An antibody facing this site had to solve two chemical problems at once: covering exposed hydrophobic side chains, and finding partners for the charged groups around them, which are costly to pull out of water. The target was a peptidase inhibitor I78 family protein from Xanthomonadaceae, and the binder was an antibody Fv.

Target sequence: MLSGCISSVGPRVSGSGRCSDESLHWAVGQPANEENMRRISRESGAGLVNPIGPDRSVQKDHRDDRLRVFIDANNVIQAARCE

Starting Fv: VH: EVQLQQSGPELVKPGASVKMSCKASGYTSNNNIIHWVKQKPGQGLEWIGYIDPNTDRIKYNEKFKGKATLTSDKSSSTAYMELSSLTSEDSAVYYCARGFAMDYWGQGTLVTVSA VL: DIVMTQSPATLSVTPGDRVSLSCRASQSVGKALHWYRQKSHESPRLLIKYATISASGIPSRFSGSGSGSDFTLSINSVEPEDVGVYYCQNTYKEIATFGSGTKLEIK

Structure prediction before any mutation:
Amino acid sequence: MLSGCISSVGPRVSGSGRCSDESLHWAVGQPANEENMRRISRESGAGLVNPIGPDRSVQKDHRDDRLRVFIDANNVIQAARCE
Amino acid sequence: EVQLQQSGPELVKPGASVKMSCKASGYTSNNNIIHWVKQKPGQGLEWIGYIDPNTDRIKYNEKFKGKATLTSDKSSSTAYMELSSLTSEDSAVYYCARGFAMDYWGQGTLVTVSA
Amino acid sequence: DIVMTQSPATLSVTPGDRVSLSCRASQSVGKALHWYRQKSHESPRLLIKYATISASGIPSRFSGSGSGSDFTLSINSVEPEDVGVYYCQNTYKEIATFGSGTKLEIK
């Protein structure tokens, strides 16, 4: 669970929390640190950001409000996908 | 240790189809997208596409849409690629590779298209 | 589509030399750039991921640098086993594109 990434008064508030990943390509190859994760969350408009580590499984389901952020063993962002 | 075992070489006639496999073993990670890569004799590497067996997400190189079909069987940890309407231009070694940054590669499947 | 341009096409060196291989992308790919070596009759092997991060088990003589559109693979002391073709590859926007390769030879 990502705390503080969604703000009721922040400049990138999404009314529905609908996720968009079209502007997130910059994140691939960047460290999954707090600054980058906050920026990804903000820019996606997602209501839920789910970091996925190298040993974690994902469920075969779909949510319009969820960003999955795939992170490798070096704490590097591999992908950010609305799914 | 992760290993990708590919199916054996194929000798096929023009116009036919071939389906090859890539079986993964030793997995400790569930974030296992599988890429497919073509290499003609003496030439470079050409990306075909990837499949994510966990979500069924598939992405193709536009050049291979209609030529290649990617599928997977998560229960057997096996990804498949089928090539249709084969011509001599399809004669190549085909690799599977695992991970967003292709950190593990199979040994390749040689496809030879000959009359 | 993003075009990956590698130079030189062929590099002939003496063991112990320090070498640099260039890879340029036709547009920025951020850090989504990877390097592979393919020895004769073998599968490619990942050397460097995300421009600068060594893959598991790769000798320290290999290093990567760059971001955006200009990238370099460095080998600080070439060994005879380093003969092969070196490919750069981006994964920007989930599209993978390989460069044409640099062939490394020993004189």

Residues are numbered sequentially along each chain, not by an antibody scheme. Every structure and binding effect described here was computed, and none was measured. Each mutant was built on the baseline, the best design up to that point, and compared with it.

The first mutant carried glutamate in place of heavy-chain Ile33, leucine in place of light-chain Ala32 and tyrosine in place of light-chain Lys93. On the target, the isoleucine had grazed Arg81, the alanine had rested on Val28 and the lysine had lain against His25. This mutant turned out far worse in predicted binding. It had no reliable bound structure, so the loss could not be traced to any contact.

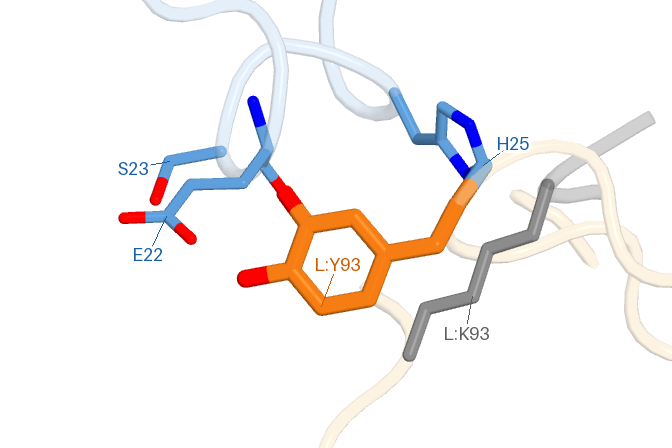
Tyrosine (orange) in place of light-chain Lys93 (gray), with target Glu22, Ser23 and His25 in blue. Dashes in these pictures mark polar contacts in a single prediction; the text goes by what most predictions agree on, which may be fewer bonds.

The next put methionine in place of heavy-chain Ser29, glutamine in place of heavy-chain Arg57 and tryptophan in place of heavy-chain Phe100. The serine had hydrogen-bonded to the backbone of target Pro54, the arginine had paired with target Glu83, and the phenylalanine had covered target Phe70, Gln78 and Ala79. In our calculations, these substitutions weakened binding greatly. No dependable complex emerged. Tryptophan may have been too bulky, although the missing salt bridge was another plausible cause.

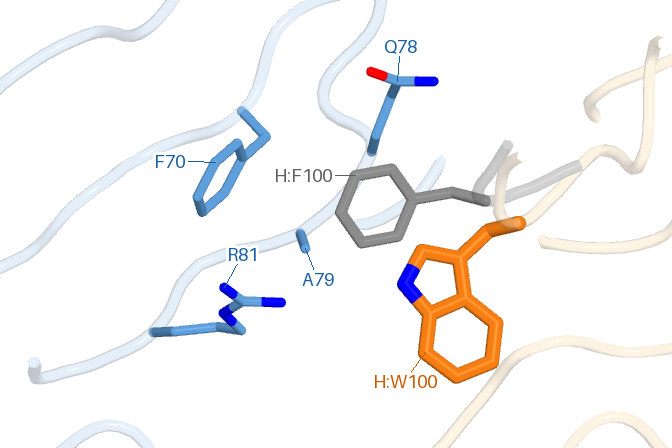
Tryptophan in place of heavy-chain Phe100, with target Phe70, Gln78, Ala79 and Arg81.

Glycine then went in place of both heavy-chain Phe100 and light-chain Lys49, a framework residue that had formed a salt bridge with target Asp72 and a hydrogen bond with target Asn74. Once both were introduced, the predicted interaction weakened sharply, and its geometry became uncertain. Having no side chain, glycine presumably could replace neither the ring's packing nor the lysine's charge.

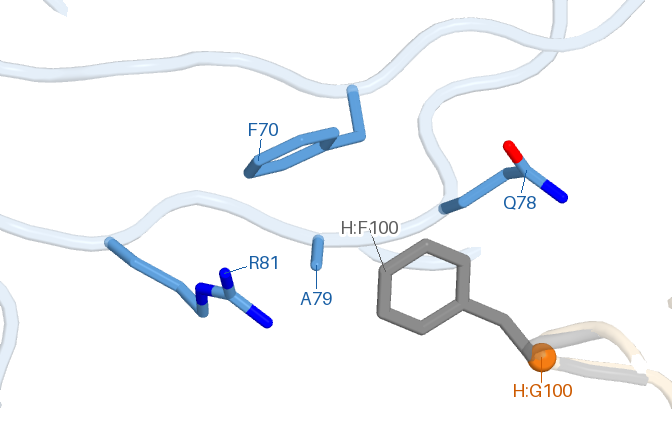
Glycine in place of heavy-chain Phe100, near target Phe70, Gln78, Ala79 and Arg81.

Another mutant had tyrosine in place of light-chain Lys31, which had touched target Gly29, and phenylalanine in place of light-chain Tyr92, which had leaned on target His25. Judged against the baseline, the pair conferred much poorer predicted binding. The Fv could not be placed with confidence, leaving it unclear whether the added ring, lost charge or lost hydroxyl mattered.

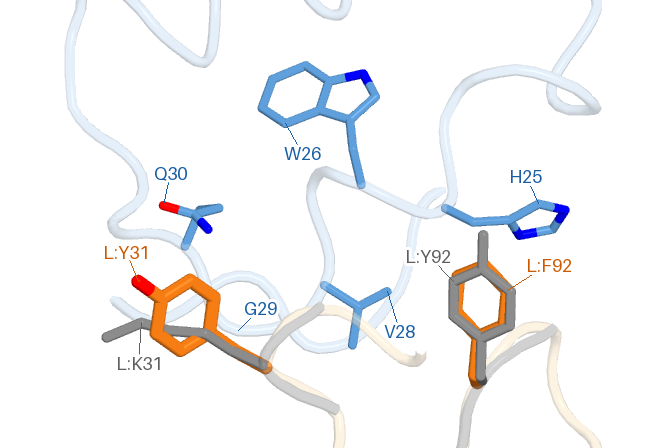
Tyrosine in place of light-chain Lys31 and phenylalanine in place of light-chain Tyr92, with target His25, Trp26 and Gly29.

Next came tyrosine in place of heavy-chain Asn54, proline in place of heavy-chain Arg57 and lysine in place of light-chain Tyr50. On the target, the asparagine had met Val58, the arginine Arg81 and Glu83, and the tyrosine Val28, Gly29, Val76 and Gln78. For this binder, the combination was predicted to hinder binding severely. No trustworthy structure resulted, but a charge facing valines and a proline constraining the backbone were both possible liabilities.

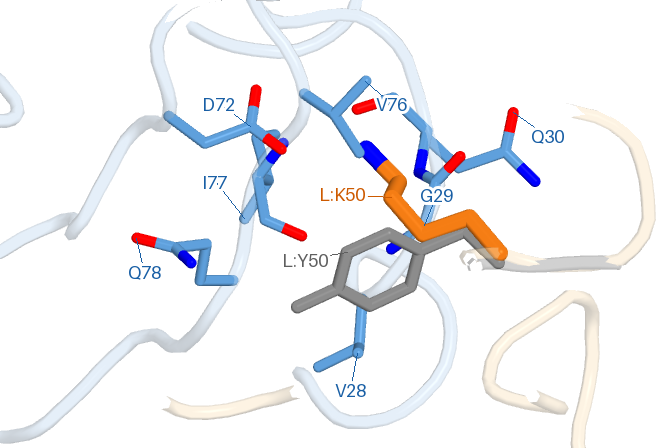
Lysine in place of light-chain Tyr50, with target Val28, Gly29, Val76 and Gln78.

Glycine in place of heavy-chain Phe100 returned, alongside glycine in place of heavy-chain Asp56 and threonine in place of light-chain Ile53. The aspartate had formed a salt bridge with target Lys60, while the isoleucine had only brushed target Asn74 and Val76. The upshot was far weaker predicted binding, with no settled arrangement. Stripping away an aromatic contact and a charge pair together probably cost too much.

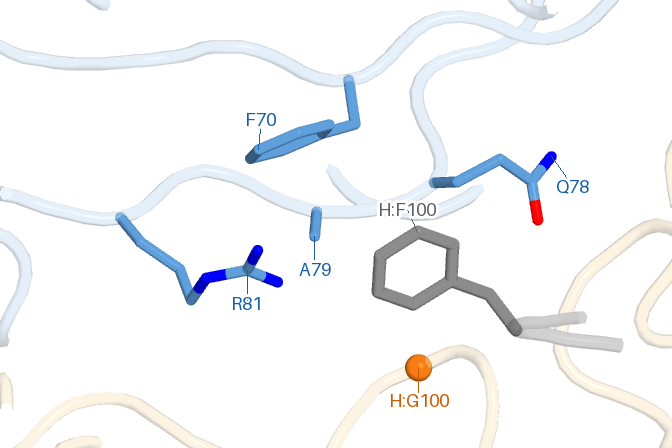
Glycine in place of heavy-chain Phe100, facing target Phe70, Gln78, Ala79 and Arg81.

Leucine was then put in place of both light-chain Ala32 and light-chain Tyr50, which had each touched target Val28. Our calculations predicted a large loss of binding and gave no convincing complex. Leucine is chemically compatible with valine, so the trouble may have been shape: branched side chains fill space differently from a methyl group and a flat ring.

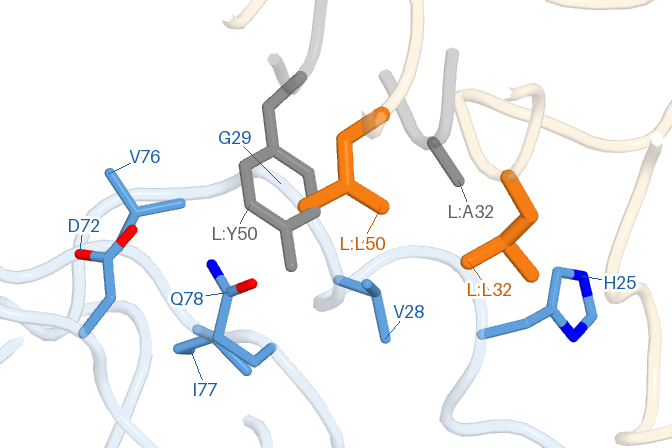
Leucine in place of light-chain Tyr50 and Ala32, with target Val28, Gly29, Val76 and Gln78.

The following mutant had methionine in place of heavy-chain Asp56, the partner of target Lys60, and valine in place of light-chain Ile53, at the edge of target Asn74 and Val76. With these introduced, the modelled interaction became much weaker, and no contacts could be assigned. Losing the charge pair seemed the bigger chemical change, though it was not tested alone.

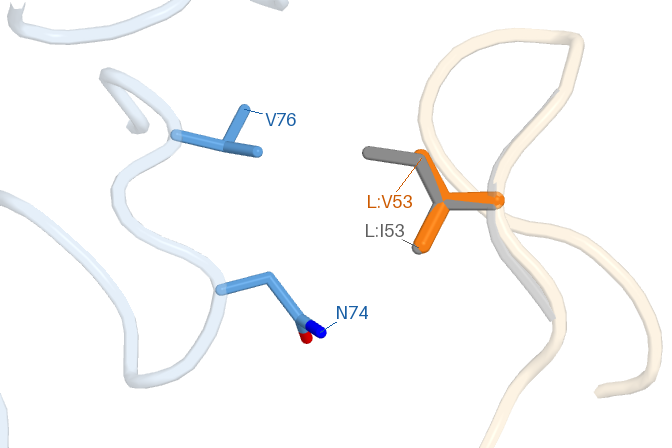
Valine in place of light-chain Ile53, with target Asn74 and Val76.

Valine in place of heavy-chain Thr55 was combined with aspartate in place of light-chain Ala32. The threonine had skimmed target Val58, Lys60, Arg68, Arg81 and Glu83, and the alanine had sat against target Val28. Relative to the baseline, predicted binding was greatly diminished. The binding mode was unresolved, but both substitutions looked mismatched, putting a nonpolar group among charges and a charge beside a nonpolar group.

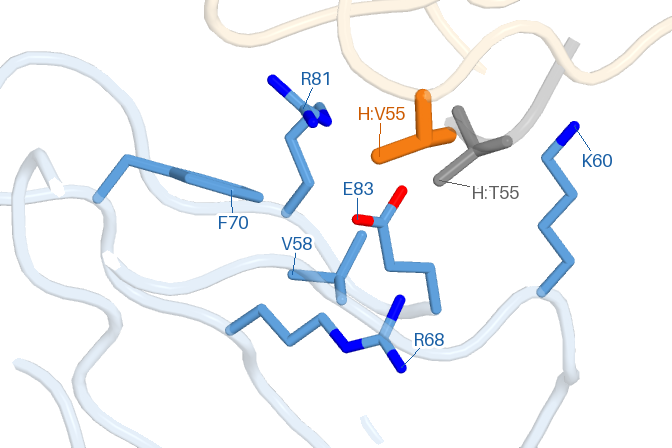
Valine in place of heavy-chain Thr55, with target Val58, Lys60, Arg68, Arg81 and Glu83.

Valine in place of heavy-chain Thr55 was also paired with methionine in place of heavy-chain Phe100, the ring over target Phe70, Gln78 and Ala79. For this Fv, the pair was expected to hinder binding badly, and no firm placement was found. A flexible methionine may have been a poor stand-in for a ring, but the valine could equally have been responsible. The starting design remained the baseline.

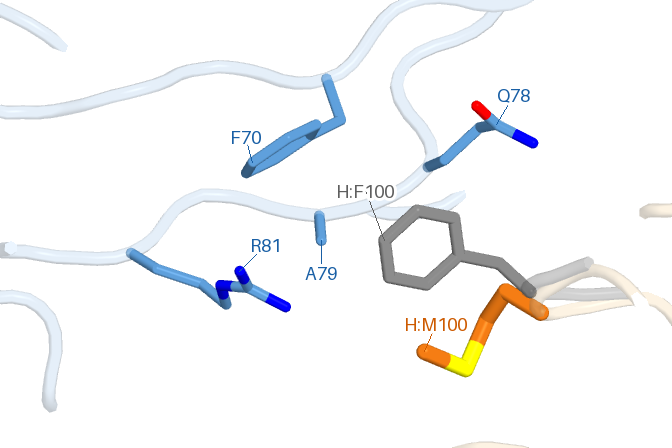
Methionine in place of heavy-chain Phe100, with target Phe70, Gln78, Ala79 and Arg81.

Then came alanine in place of heavy-chain Asp103, which had no lasting target contact, and aspartate in place of light-chain Glu94, which had just reached target Arg81. Here the verdict was better predicted binding, and both substitutions entered the baseline. The new aspartate formed a salt bridge with target Arg81, which also gained a hydrogen bond from heavy-chain Tyr50 and packing from heavy-chain Phe100. Heavy-chain Asn31 lost touch with target Phe70. The shorter acid may have held the arginine where its neighbours could reach it, although the alanine, still without a steady contact, could have helped indirectly.

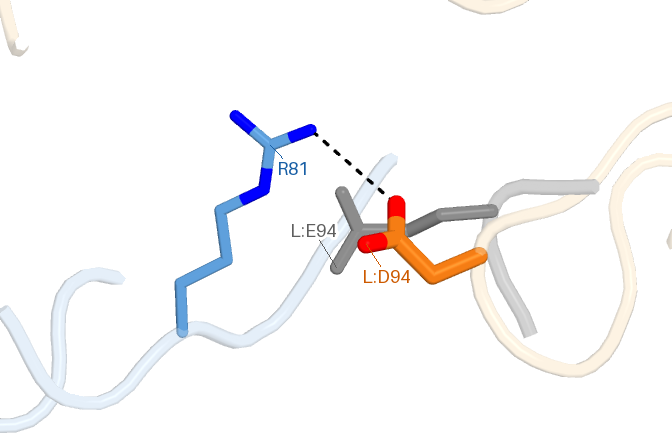
Aspartate in place of light-chain Glu94, with target Arg81.

This baseline received valine in place of heavy-chain Tyr27, asparagine in place of heavy-chain Thr55 and histidine in place of light-chain Lys93. The tyrosine had packed against target Asp55 and hydrogen-bonded to it, the threonine had grazed target Val58, Arg68 and Glu83, and the lysine had touched target His25. In our calculations, binding weakened steeply. No reliable structure explained why, though valine could not have kept the tyrosine's side-chain chemistry.

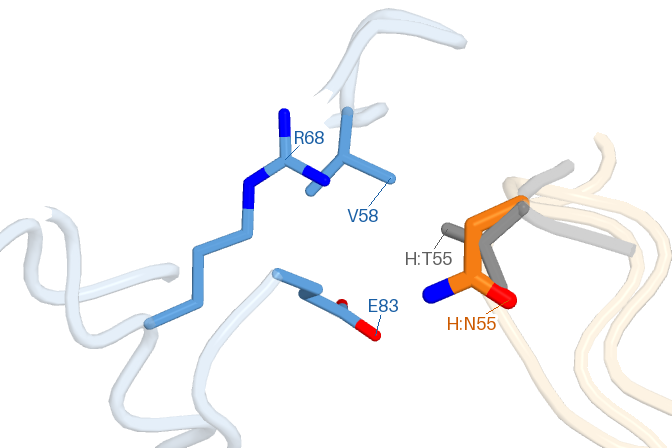
Asparagine in place of heavy-chain Thr55, with target Val58, Arg68 and Glu83.

The next mutant put isoleucine in place of light-chain Val29, which had no persistent target contact, and serine in place of light-chain Asp94, the partner of target Arg81. Once these were made, the predicted interaction weakened greatly and the complex was poorly defined. Neutral serine could not keep the salt bridge, a likely cause, although isoleucine might also have disturbed its own loop.

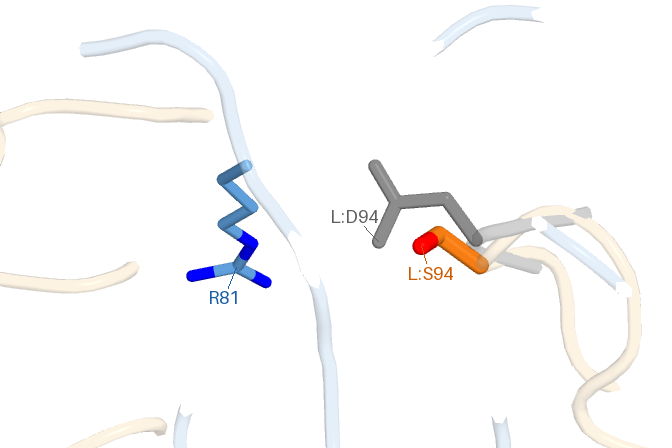
Serine in place of light-chain Asp94, with target Arg81.

Methionine in place of heavy-chain Asn30 came with leucine in place of heavy-chain Ile33. In this baseline, the asparagine had lain against target Pro54, their backbones hydrogen-bonded, and the isoleucine had brushed target Arg81. Judged against the baseline, the pair improved predicted binding and was carried forward. The methionine made no steady contact, and the leucine still only grazed the arginine. However, heavy-chain Thr28 and Asn31 now packed against target Asp55, with the latter hydrogen-bonding to its backbone. The benefit may therefore have come from the loop settling differently.

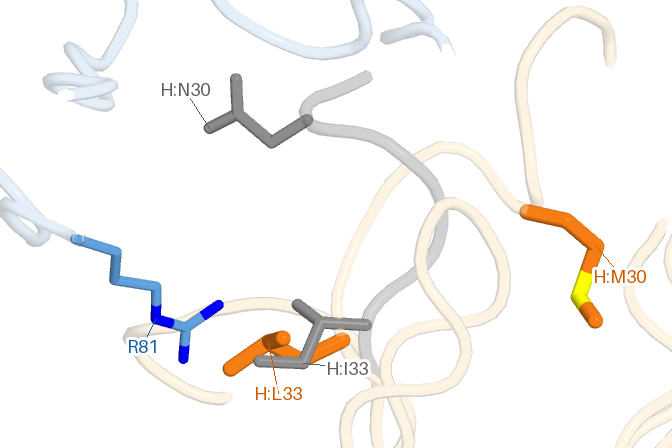
Methionine in place of heavy-chain Asn30 and leucine in place of heavy-chain Ile33, with target Arg81.

Another mutant combined aspartate in place of heavy-chain Asn54, tyrosine in place of light-chain Gly30 and lysine in place of light-chain Ile95. Only the asparagine had touched the target consistently, at Val58. For this binder, the set was predicted to help binding, and all three joined the baseline. The aspartate lay against target Ser57 and Val58 and hydrogen-bonded to the valine's backbone, while the tyrosine reached target Trp26. The new lysine found no steady partner, and heavy-chain Lys74 lost a hydrogen bond to target Ser57. The backbone bond and aromatic packing plausibly outweighed that loss, though their contributions could not be separated.

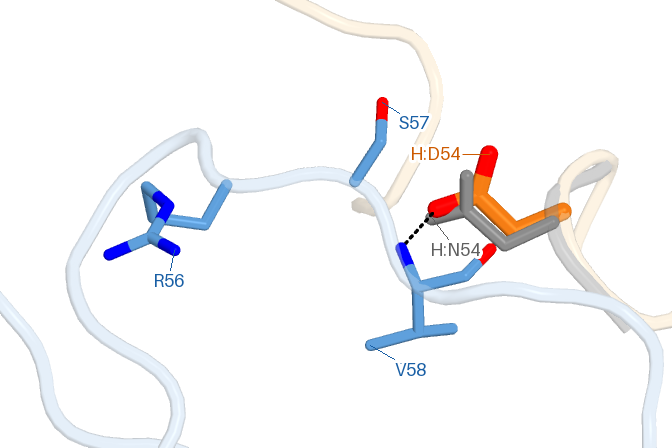
Aspartate in place of heavy-chain Asn54, with target Arg56, Ser57 and Val58.

Phenylalanine then went in place of heavy-chain Leu33, which had skimmed target Arg81, and serine in place of heavy-chain Asp56, which had paired with target Lys60. This mutant came out far worse in predicted binding. The new ring packed against target Arg81, but that arginine lost its salt bridge with heavy-chain Asp52 and its contact with heavy-chain Phe100. Serine offered target Lys60 only a hydrogen bond. The added packing apparently could not repay the lost charge pairing.

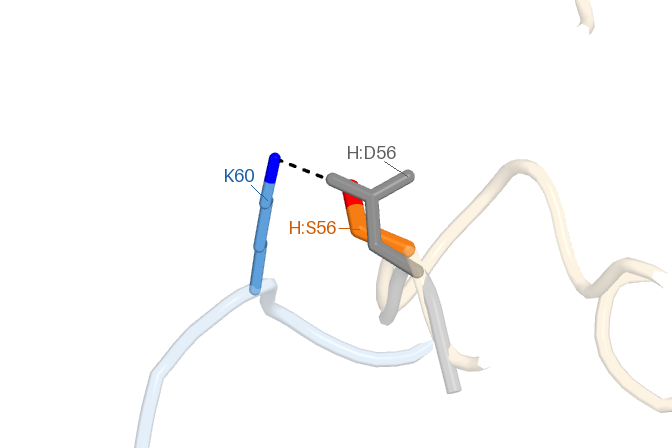
Serine in place of heavy-chain Asp56, with target Lys60.

Valine in place of light-chain Ile53 was tried with phenylalanine in place of light-chain Asp94. By now the isoleucine rested on target Asn74 and Val76, while the aspartate bridged to target Arg81. Our calculations predicted weaker binding, so the baseline stood. On the target, the valine kept Asn74 but lost Val76, the phenylalanine lay against Arg81, and His25 gained a contact with light-chain Tyr30. A ring can cover an arginine without balancing its charge, which may explain the loss, together with valine's shorter reach.

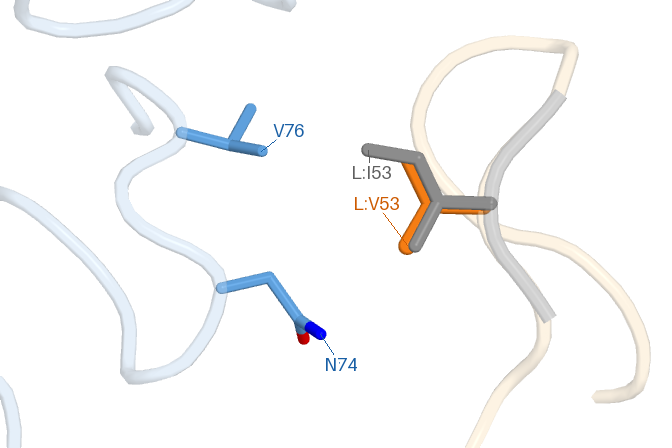
Valine in place of light-chain Ile53, beside target Asn74 and Val76.

The best design overall was therefore the one carrying heavy-chain Met30, Leu33, Asp54 and Ala103 with light-chain Tyr30, Asp94 and Lys95. It was predicted to bind far better than the starting Fv, and its interface was modelled with confidence.

Final Fv: VH: EVQLQQSGPELVKPGASVKMSCKASGYTSMNNLIHWVKQKPGQGLEWIGYIDPDTDRIKYNEKFKGKATLTSDKSSSTAYMELSSLTSEDSAVYYCARGFAMAYWGQGTLVTVSA VL: DIVMTQSPATLSVTPGDRVSLSCRASQSVYKALHWYRQKSHESPRLLIKYATISASGIPSRFSGSGSGSDFTLSINSVEPEDVGVYYCQNTYKDKATFGSGTKLEIK

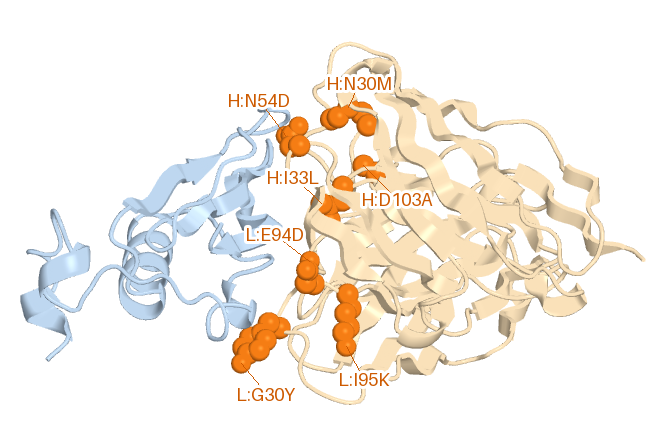
The final complex, with the target pale blue, the binder pale orange and the side chains that differ from the start as orange spheres.

Taken together, the predictions favored a binder that answered the target's charges. Target Arg81 was central, held by light-chain Asp94 and heavy-chain Asp52 with a hydrogen bond from heavy-chain Tyr50. Heavy-chain Asp56 paired with target Lys60, and heavy-chain Asp54 bonded to the backbone of target Val58. Basic side chains met the target's acids: heavy-chain Arg57 at Glu83, heavy-chain Arg98 at Asp55 and light-chain Lys49 at Asp72.

On the hydrophobic patches, the predictions favored aromatic rings: heavy-chain Phe100 over target Phe70 and Ala79, light-chain Tyr50 across target Val28 and Val76, and light-chain Tyr30 against target Trp26. A small light-chain Ala32 suited target Val28. They disfavored mutants that neutralized salt-bridging residues, replaced heavy-chain Phe100 or light-chain Tyr50, enlarged light-chain Ala32, or altered even the lightly engaged heavy-chain Thr55. Because substitutions always came in groups, each preference remained an inference, but the predicted gains came from keeping this core intact while adding contacts around it.